Researcher: The target is protease synthase and sporulation negative regulatory protein PAI 1, from Corynebacterium: MSQPPHRIVPVTKSQVEHLQEISRTTFTETFARHNTEENMRAYLDSAYHVDKLRQEIDNPESQFFFIYHDSEPQGPPVGYLKLNIGAAQSEPMGADHLELERIYIRAAHKRQGLGKALYDLTERRAREENKRYIWLRVWEHNTAAKEFYSSLGFREIGDHIFPVGDDPQRDILMEKDTR

The starting design is a 68-residue minibinder: GDDDDFIDFDISPQRAMRDFQQFLVEQHKENGGGDEEELRKQLRRIKDNLPEKLEEEYEEALEERSKR

Folding the sequences together gives this model.
């Protein structure tokens, strides 16, 4: 049985610039091809400003983790995870829930089991925090994510419709009982 | 790895898409509105280019697993 070639560590305030870099890089890999340079820069400067990221790292109800590839022991993180509890959750799910908000892997490192490693940590963190439920949002048109999380035992428990401009968007709320 | 059947890369970038779209909507309002059709075009471009790529990557991952 081979060992996964990675390590996962909590993000601290001293690593805020590394969090900024991977967040900007991951976003750019996903969106730059079809969006103007002006819009990309404006968003990246706002959403991933170090002061905003420091505030998120300092929030005790949000948890960030980096994943590193062991083949690159001096390399930057190759992915990251964001989990929320309590009032940091994006829906009012309550005290028994942990939100899996973000799970990102750099494009060059995808499909190597690193996403599973981050998901396994999510389940361990839920147990360590005594959260019975893990939940997440899935955009209604992200069929792959719905199928994937269904295969892990998540089930649809509701939705939330909200406007983006004049276009109503629907997120599906999915939940897994960890017990 | 033998444990990477369904999660060997990030398949959930839709949150970043949503935040980006909302940012553009808010920027448009702060700039006094204006070219609404250009905003709709930008929001549609963001929305239209993501889901098929994610679905293709997931189906490819499932297909590769079935060949092992």
């Amino acid at each position: 049985m081979s060992q996964p070639p990675h390590r996962i560590v909590p993000v601290t305030k001293s690593q805020v610039e590394h969090l900024q870099e991977i967040s900007r890089t991951t976003f750019t890999e996903t969106f730059a091809r079809h969006n103007t340079e002006e819009n990309m820069r404006a968003y990246l400067d706002s959403a991933y400003h170090v002061d905003k990221l420091r505030q998120e790292i300092d929030n005790p109800e949000s948890q960030f983790f980096f994943i590193y590839h062991d083949s690159e022991p001096q390399g930057p993180p190759v992915g990251y995870l964001k989990l929320n509890i309590g009032a940091a959750q994006s829906e009012p799910m309550g005290a028994d829930h942990l939100e899996l908000e973000r799970i990102y892997i750099r494009a060059a490192h995808k499909r190597q089991g690193l996403g599973k490693a981050l998901y396994d940590l999510t389940e361990r963190r839920a147990r360590e925090e005594n959260k019975r439920y893990i939940w997440l949002r899935v955009w209604e048109h992200n069929t792959a994510a719905k199928e994937f999380y269904s295969s892990l035992g998540f089930r649809e428990i509701g939705d939330h419709i909200f406007p983006v401009g004049d276009d109503p968007q629907r997120d599906i709320l999915m939940e897994k009982d960890t017990r | 790895g033998d444990d990477d059947d369904f999660i060997d890369f990030d398949i959930s970038p839709q949150r970043a898409m949503r935040d980006f779209q909302q940012f553009l909507v808010e920027q448009h309002k702060e700039n006094g509105g204006g070219d609404e059709e250009e905003l709709r075009k930008q929001l549609r471009r963001i929305k239209d280019n993501l889901p098929e790529k994610l679905e293709e990557e997931y189906e490819e991952a499932l297909e590769e697993r079935s060949k092992r």

What does the site look like?

Modeller: The binder's two helices meet the target's aromatic Phe27, Phe31, Tyr43 and Trp139, while its N-terminal loop lies near target Arg111 and Phe148. All structures and effects here are computed predictions, not binding measurements. Each trial mutates the reference, meaning the best design so far.

Researcher: What do L50E, L54I and E57I do in helix 2?

Modeller: They are predicted to be strongly deleterious. Binder Leu54 originally rests against target Asn142, while the other two only graze the target. The mutant cannot be placed reliably, so contacts offer no explanation.

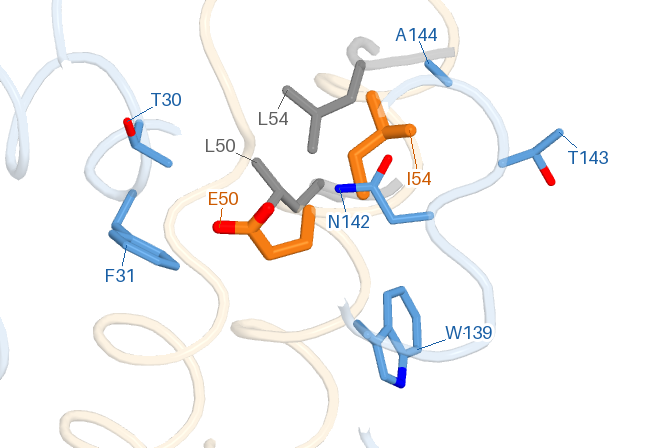
L50E and L54I near target Thr30, Trp139 and Asn142, with old side chains gray, new ones orange and target residues blue. Only one of the repeated predictions is pictured each time, with dashes for its possible hydrogen bonds; the text counts only contacts that most of the models share.

Researcher: And F20L with L54M?

Modeller: Predicted binding is reduced. In helix 1, binder Leu20 keeps the target's aromatic neighbours but loses its Asn35, Asn39 and Met40, suggesting that leucine underfills this pocket. Binder Met54 still meets target Asn142.

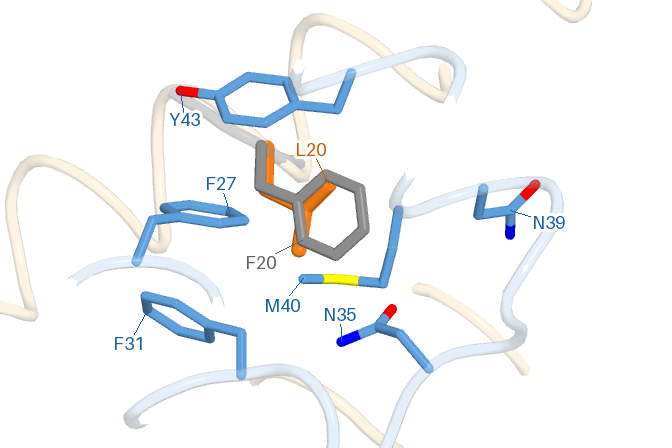
F20L among target Phe27, Phe31, Met40 and Tyr43.

Researcher: What about F6M, R15K and F23I?

Modeller: Predicted affinity is lower. Binder Met6 retains target Phe148, but the lysine lacks arginine's salt bridge to target Glu101, and the smaller isoleucine no longer reaches target Ser46. Their individual effects cannot be separated.

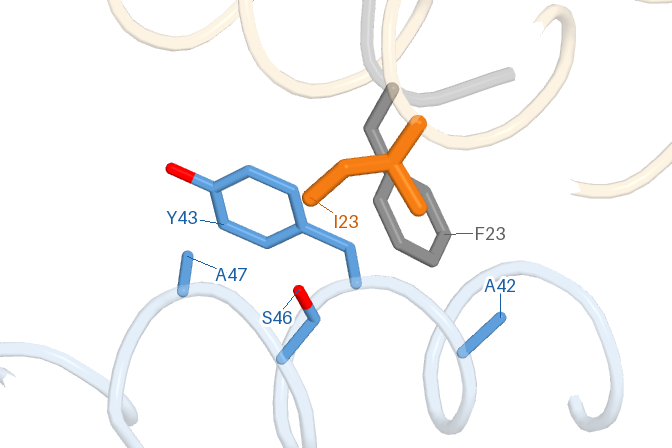
F23I beside target Ala42, Tyr43 and Ser46.

Researcher: How do the loop mutations I7F, D8F and F9E fare?

Modeller: They are predicted to be neutral. Both new rings settle around target Phe148, and the glutamate reaches target Lys110. However, binder Gln14 loses hydrogen bonds to target Arg137 and Asn142, possibly offsetting the added packing. The reference stays.

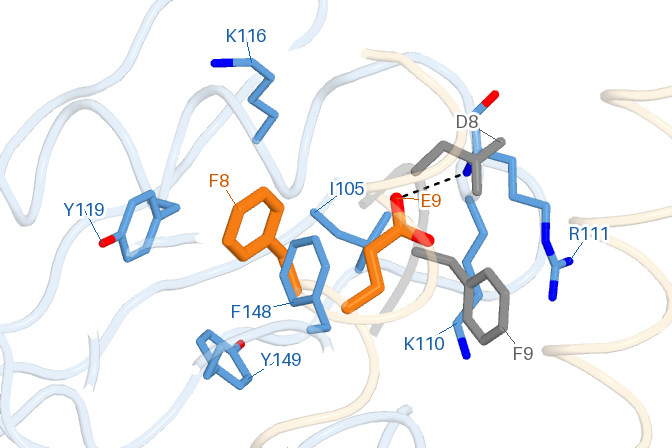
D8F and F9E near target Lys110 and Phe148, with the old binder overlaid on the new pose.

Researcher: What follows from D8L, F20M and E55D?

Modeller: Predicted binding is greatly reduced. Binder Leu8 loses a backbone hydrogen bond to target Arg111, and binder Met20 misses target Phe31 and Met40, again suggesting that a ring fits better. Binder position 55 makes no lasting contact either way.

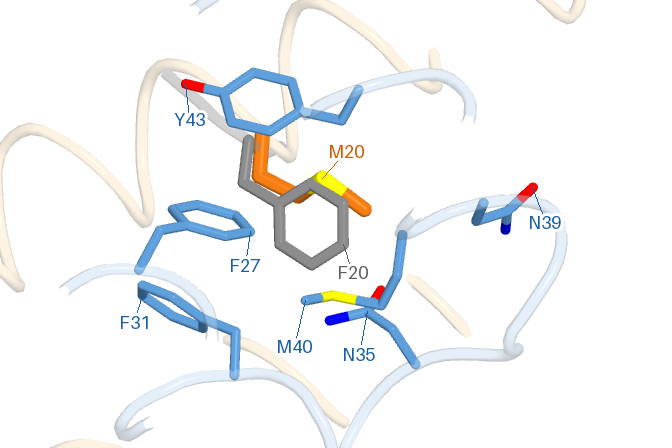
F20M among target Phe27, Phe31, Met40 and Tyr43.

Researcher: And D10S, R15K and Q21F?

Modeller: Predicted affinity is much lower. The serine adds target Lys110 and the phenylalanine keeps target Val164. Salt bridges from binder positions 15 and 18 to target Glu101 and Asp171 disappear, which may contribute.

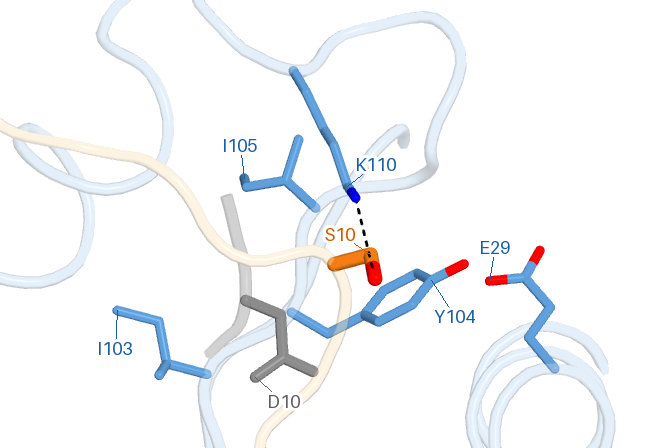
D10S near target Tyr104 and Lys110.

Researcher: What about F9E, Q14M and I46V?

Modeller: The combination is predicted to be strongly deleterious. The glutamate pairs with target Lys110, and the valine retains target Phe31. Methionine, however, cannot reproduce binder Gln14's hydrogen bonds to the target's Asn142 and Arg137 backbone, a plausible cost.

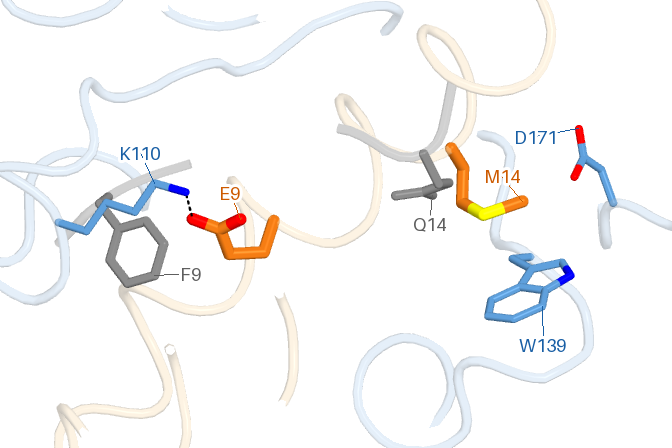
F9E and Q14M near target Lys110 and Trp139, with the old binder overlaid on the new pose.

Researcher: How about R15N, R40E and N49S?

Modeller: Predicted binding is improved, making this the reference. Binder Ser49 keeps target His34 and adds packing with target Phe31 and a hydrogen bond to target Asn35. Binder Asn15 trades a salt bridge for a bond to target Glu101's backbone. These short polar side chains may outweigh binder Glu40, which replaces attraction to target Asp166 with like charge.

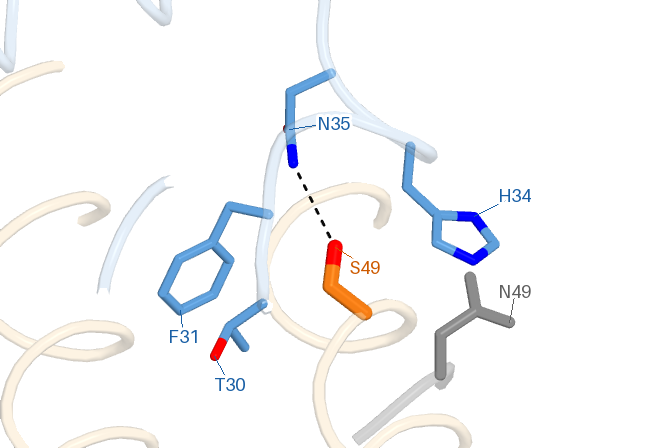
N49S beside target Phe31, His34 and Asn35.

Researcher: From there, what do F9W and K53A do?

Modeller: Predicted binding is essentially unchanged, so neither is kept. The bulkier tryptophan stays against target Phe148 and Tyr149 but leaves target Ala144 and Ala145. Binder Ala53 only brushes target Thr30, where lysine packed.

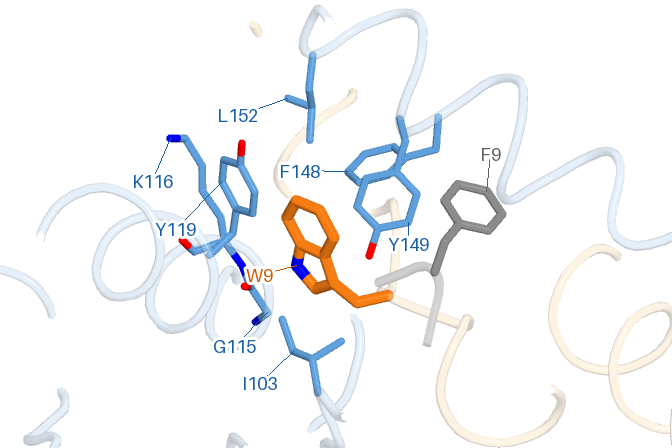
F9W near target Phe148 and Tyr149.

Researcher: And R18S, Q21N and E52I?

Modeller: Predicted affinity is far lower, and the binder shifts. Its positions 18 and 21 exchange packing against target Phe162 for hydrogen bonds, while its positions 18 and 52 lose salt bridges to target Asp171 and Arg33. The new bonds apparently do not compensate.

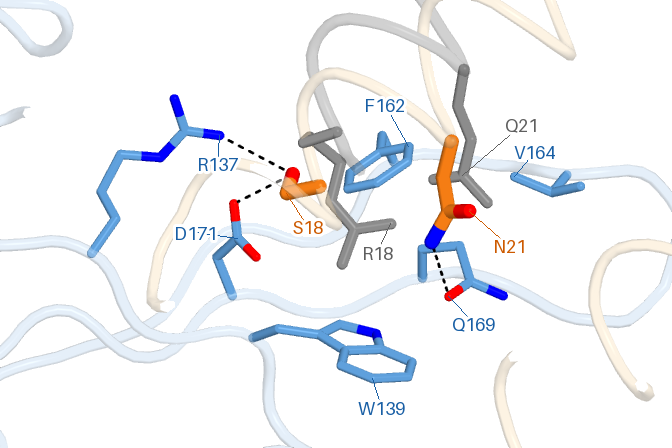
R18S and Q21N near target Phe162, Gln169 and Asp171.

Researcher: What happens with A16Y, F23E and K47I?

Modeller: Predicted binding is sharply reduced. The tyrosine adds hydrogen bonds to target Thr26 and Tyr80, and the isoleucine adds target Val164, so the contacts explain little. Tyrosine may crowd alanine's niche, or glutamate may poorly replace a ring against target Tyr43.

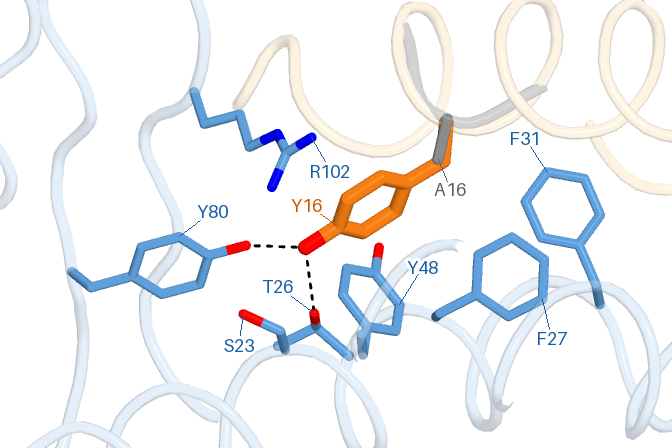
A16Y among target Thr26, Phe27, Phe31 and Tyr80.

Researcher: What about D2P, F9E and P51E?

Modeller: They are predicted to be beneficial, and all enter the reference. Binder Glu9 keeps target Phe148 and gains a hydrogen bond to target Gly115's backbone. Binder Glu51 retains target Trp139 and bonds to target His141. Either polar addition could help, whereas binder Pro2 has no persistent contact.

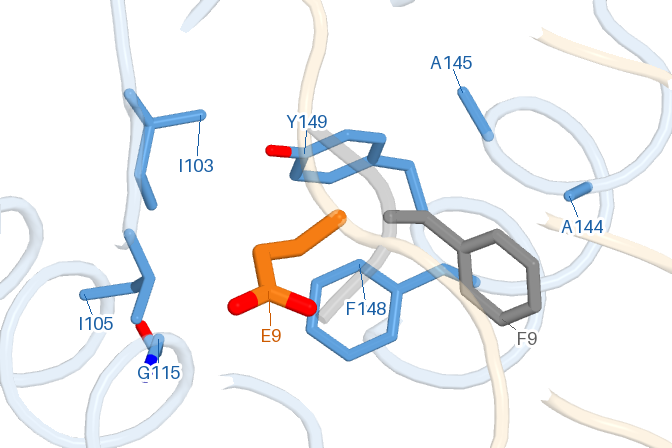
F9E near target Gly115, Phe148 and Tyr149.

Researcher: And E9L with E64D?

Modeller: This pair is predicted to be neutral and is not retained. The aspartate preserves the salt bridge to target Arg111. The leucine loses glutamate's hydrogen bonds, suggesting those are dispensable.

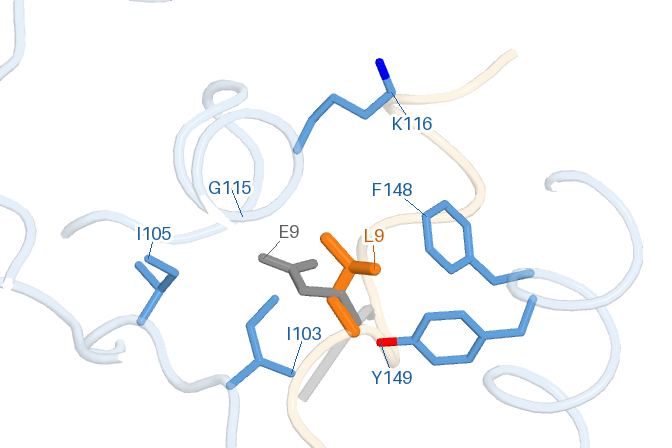
E9L near target Ile103, Gly115 and Phe148.

Researcher: How do E40T and R68Y compare?

Modeller: Predicted affinity is about the same, so the reference stands. Threonine removes the like charge near target Asp166 but gives up packing and a hydrogen bond, perhaps an even trade. The binder's terminal residue contributes little contact in either form.

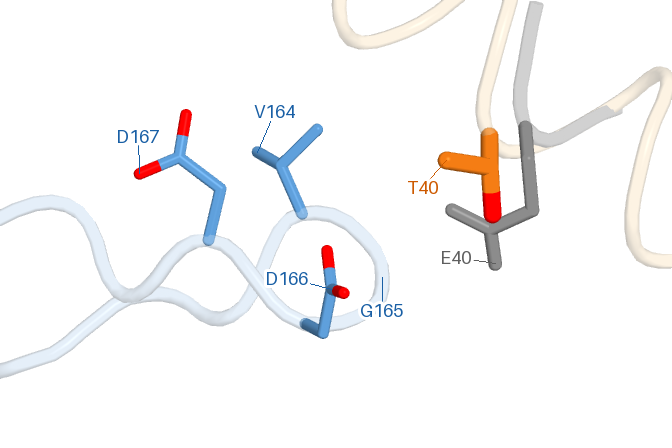
E40T beside target Gly165 and Asp166.

Researcher: What do M17A and E60K do?

Modeller: Predicted affinity is higher, and both are carried forward. Binder Ala17 keeps target Phe31 while releasing target Trp139 and Gln169. Binder Lys60 packs more closely against target Arg111 despite their like charges. These contacts do not readily explain the gain. The smaller alanine may let the binder reseat, as its Asp8 gains a backbone hydrogen bond with target Ile105.

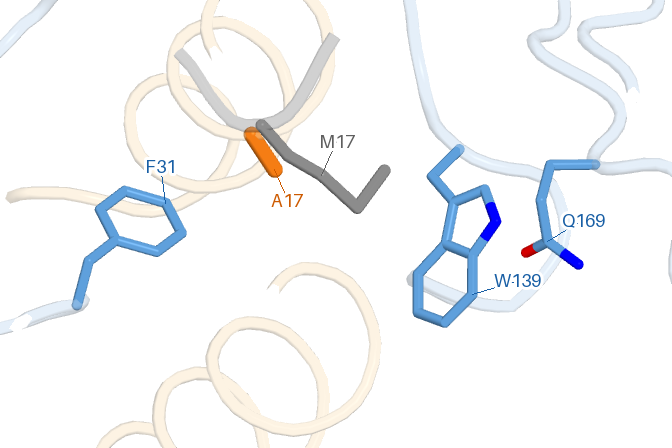
M17A near target Phe31, Trp139 and Gln169.

Researcher: And D3E, Q42N and K47T?

Modeller: Predicted binding is effectively unchanged, and the reference remains. Binder Glu3 and Asn42 only skim the target. The threonine loses lysine's contact with target Trp139 and salt bridge to target Asp167, so neither seems essential.

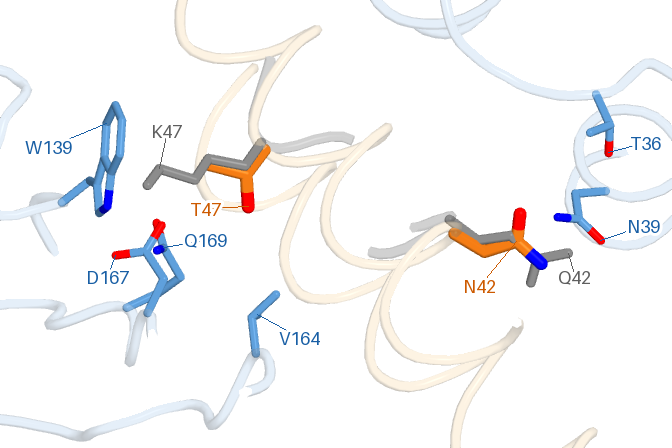
K47T and Q42N near target Asn39, Trp139 and Asp167.

Researcher: What about N15Q, R18I and I46M?

Modeller: They are predicted to be highly deleterious. Binder positions 15 and 46 keep their contacts. The isoleucine packs more widely than arginine but cannot form its salt bridge, possibly leaving target Asp171 covered without a charge partner. The binder's loop also loses its bond to target Ile105.

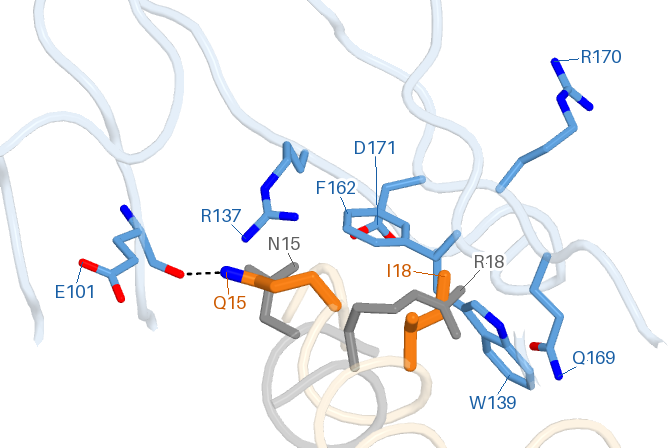
R18I and N15Q near target Glu101, Phe162 and Asp171.

Researcher: And D5L, S12R and D19L?

Modeller: Predicted affinity is lower. Binder Arg12 preserves serine's bond to target Ile103's backbone but brings positive charge near target Lys110, a possible penalty. Binder Leu5 loosens contact with target Arg111, while binder Leu19 keeps target Tyr43 and removes a like charge near target Glu101.

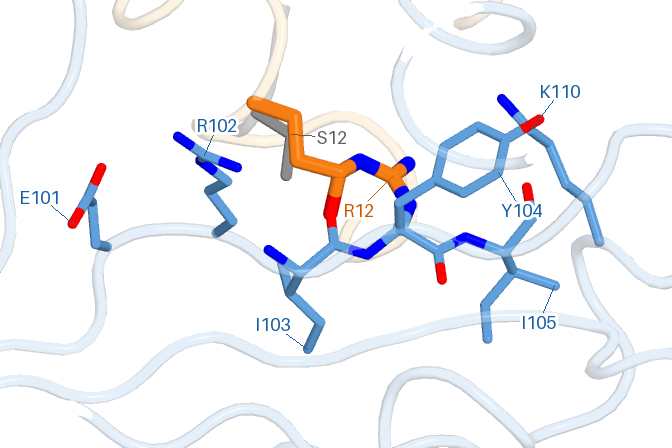
S12R beside target Ile103, Tyr104 and Lys110.

Researcher: Which design is best overall?

Modeller: The one carrying D2P, F9E, R15N, M17A, R40E, N49S, P51E and E60K, with predicted binding greatly improved over the start: GPDDDFIDEDISPQNAARDFQQFLVEQHKENGGGDEEELEKQLRRIKDSLEEKLEEEYEKALEERSKR

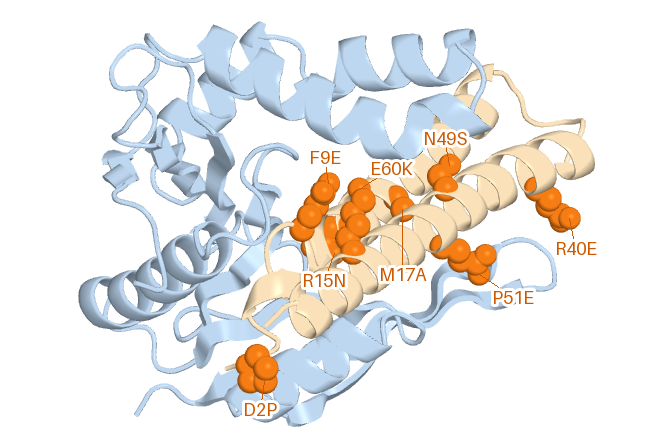
The final complex, with the target pale blue, the binder pale orange and mutated side chains as orange spheres.

Researcher: What does this target want from a binder?

Modeller: The predictions favor a first helix with aromatic Phe20 and Phe23 around target Tyr43, and small Ala16 and Ala17 against target Phe31. They also favor specific polar partners: binder Gln14 bonding to target Asn142 and nearby backbone, binder Arg18 pairing with target Asp171, and short hydrogen-bonding side chains at binder positions 12, 15 and 49. Binder positions 9, 40 and 47 appear more tolerant.

They disfavor replacing those rings, adding bulk at binder position 16, removing the polar groups of binder Gln14 or Arg18, and placing arginine at binder position 12 near target Lys110. Because every trial combines mutations, each single-position preference remains an inference.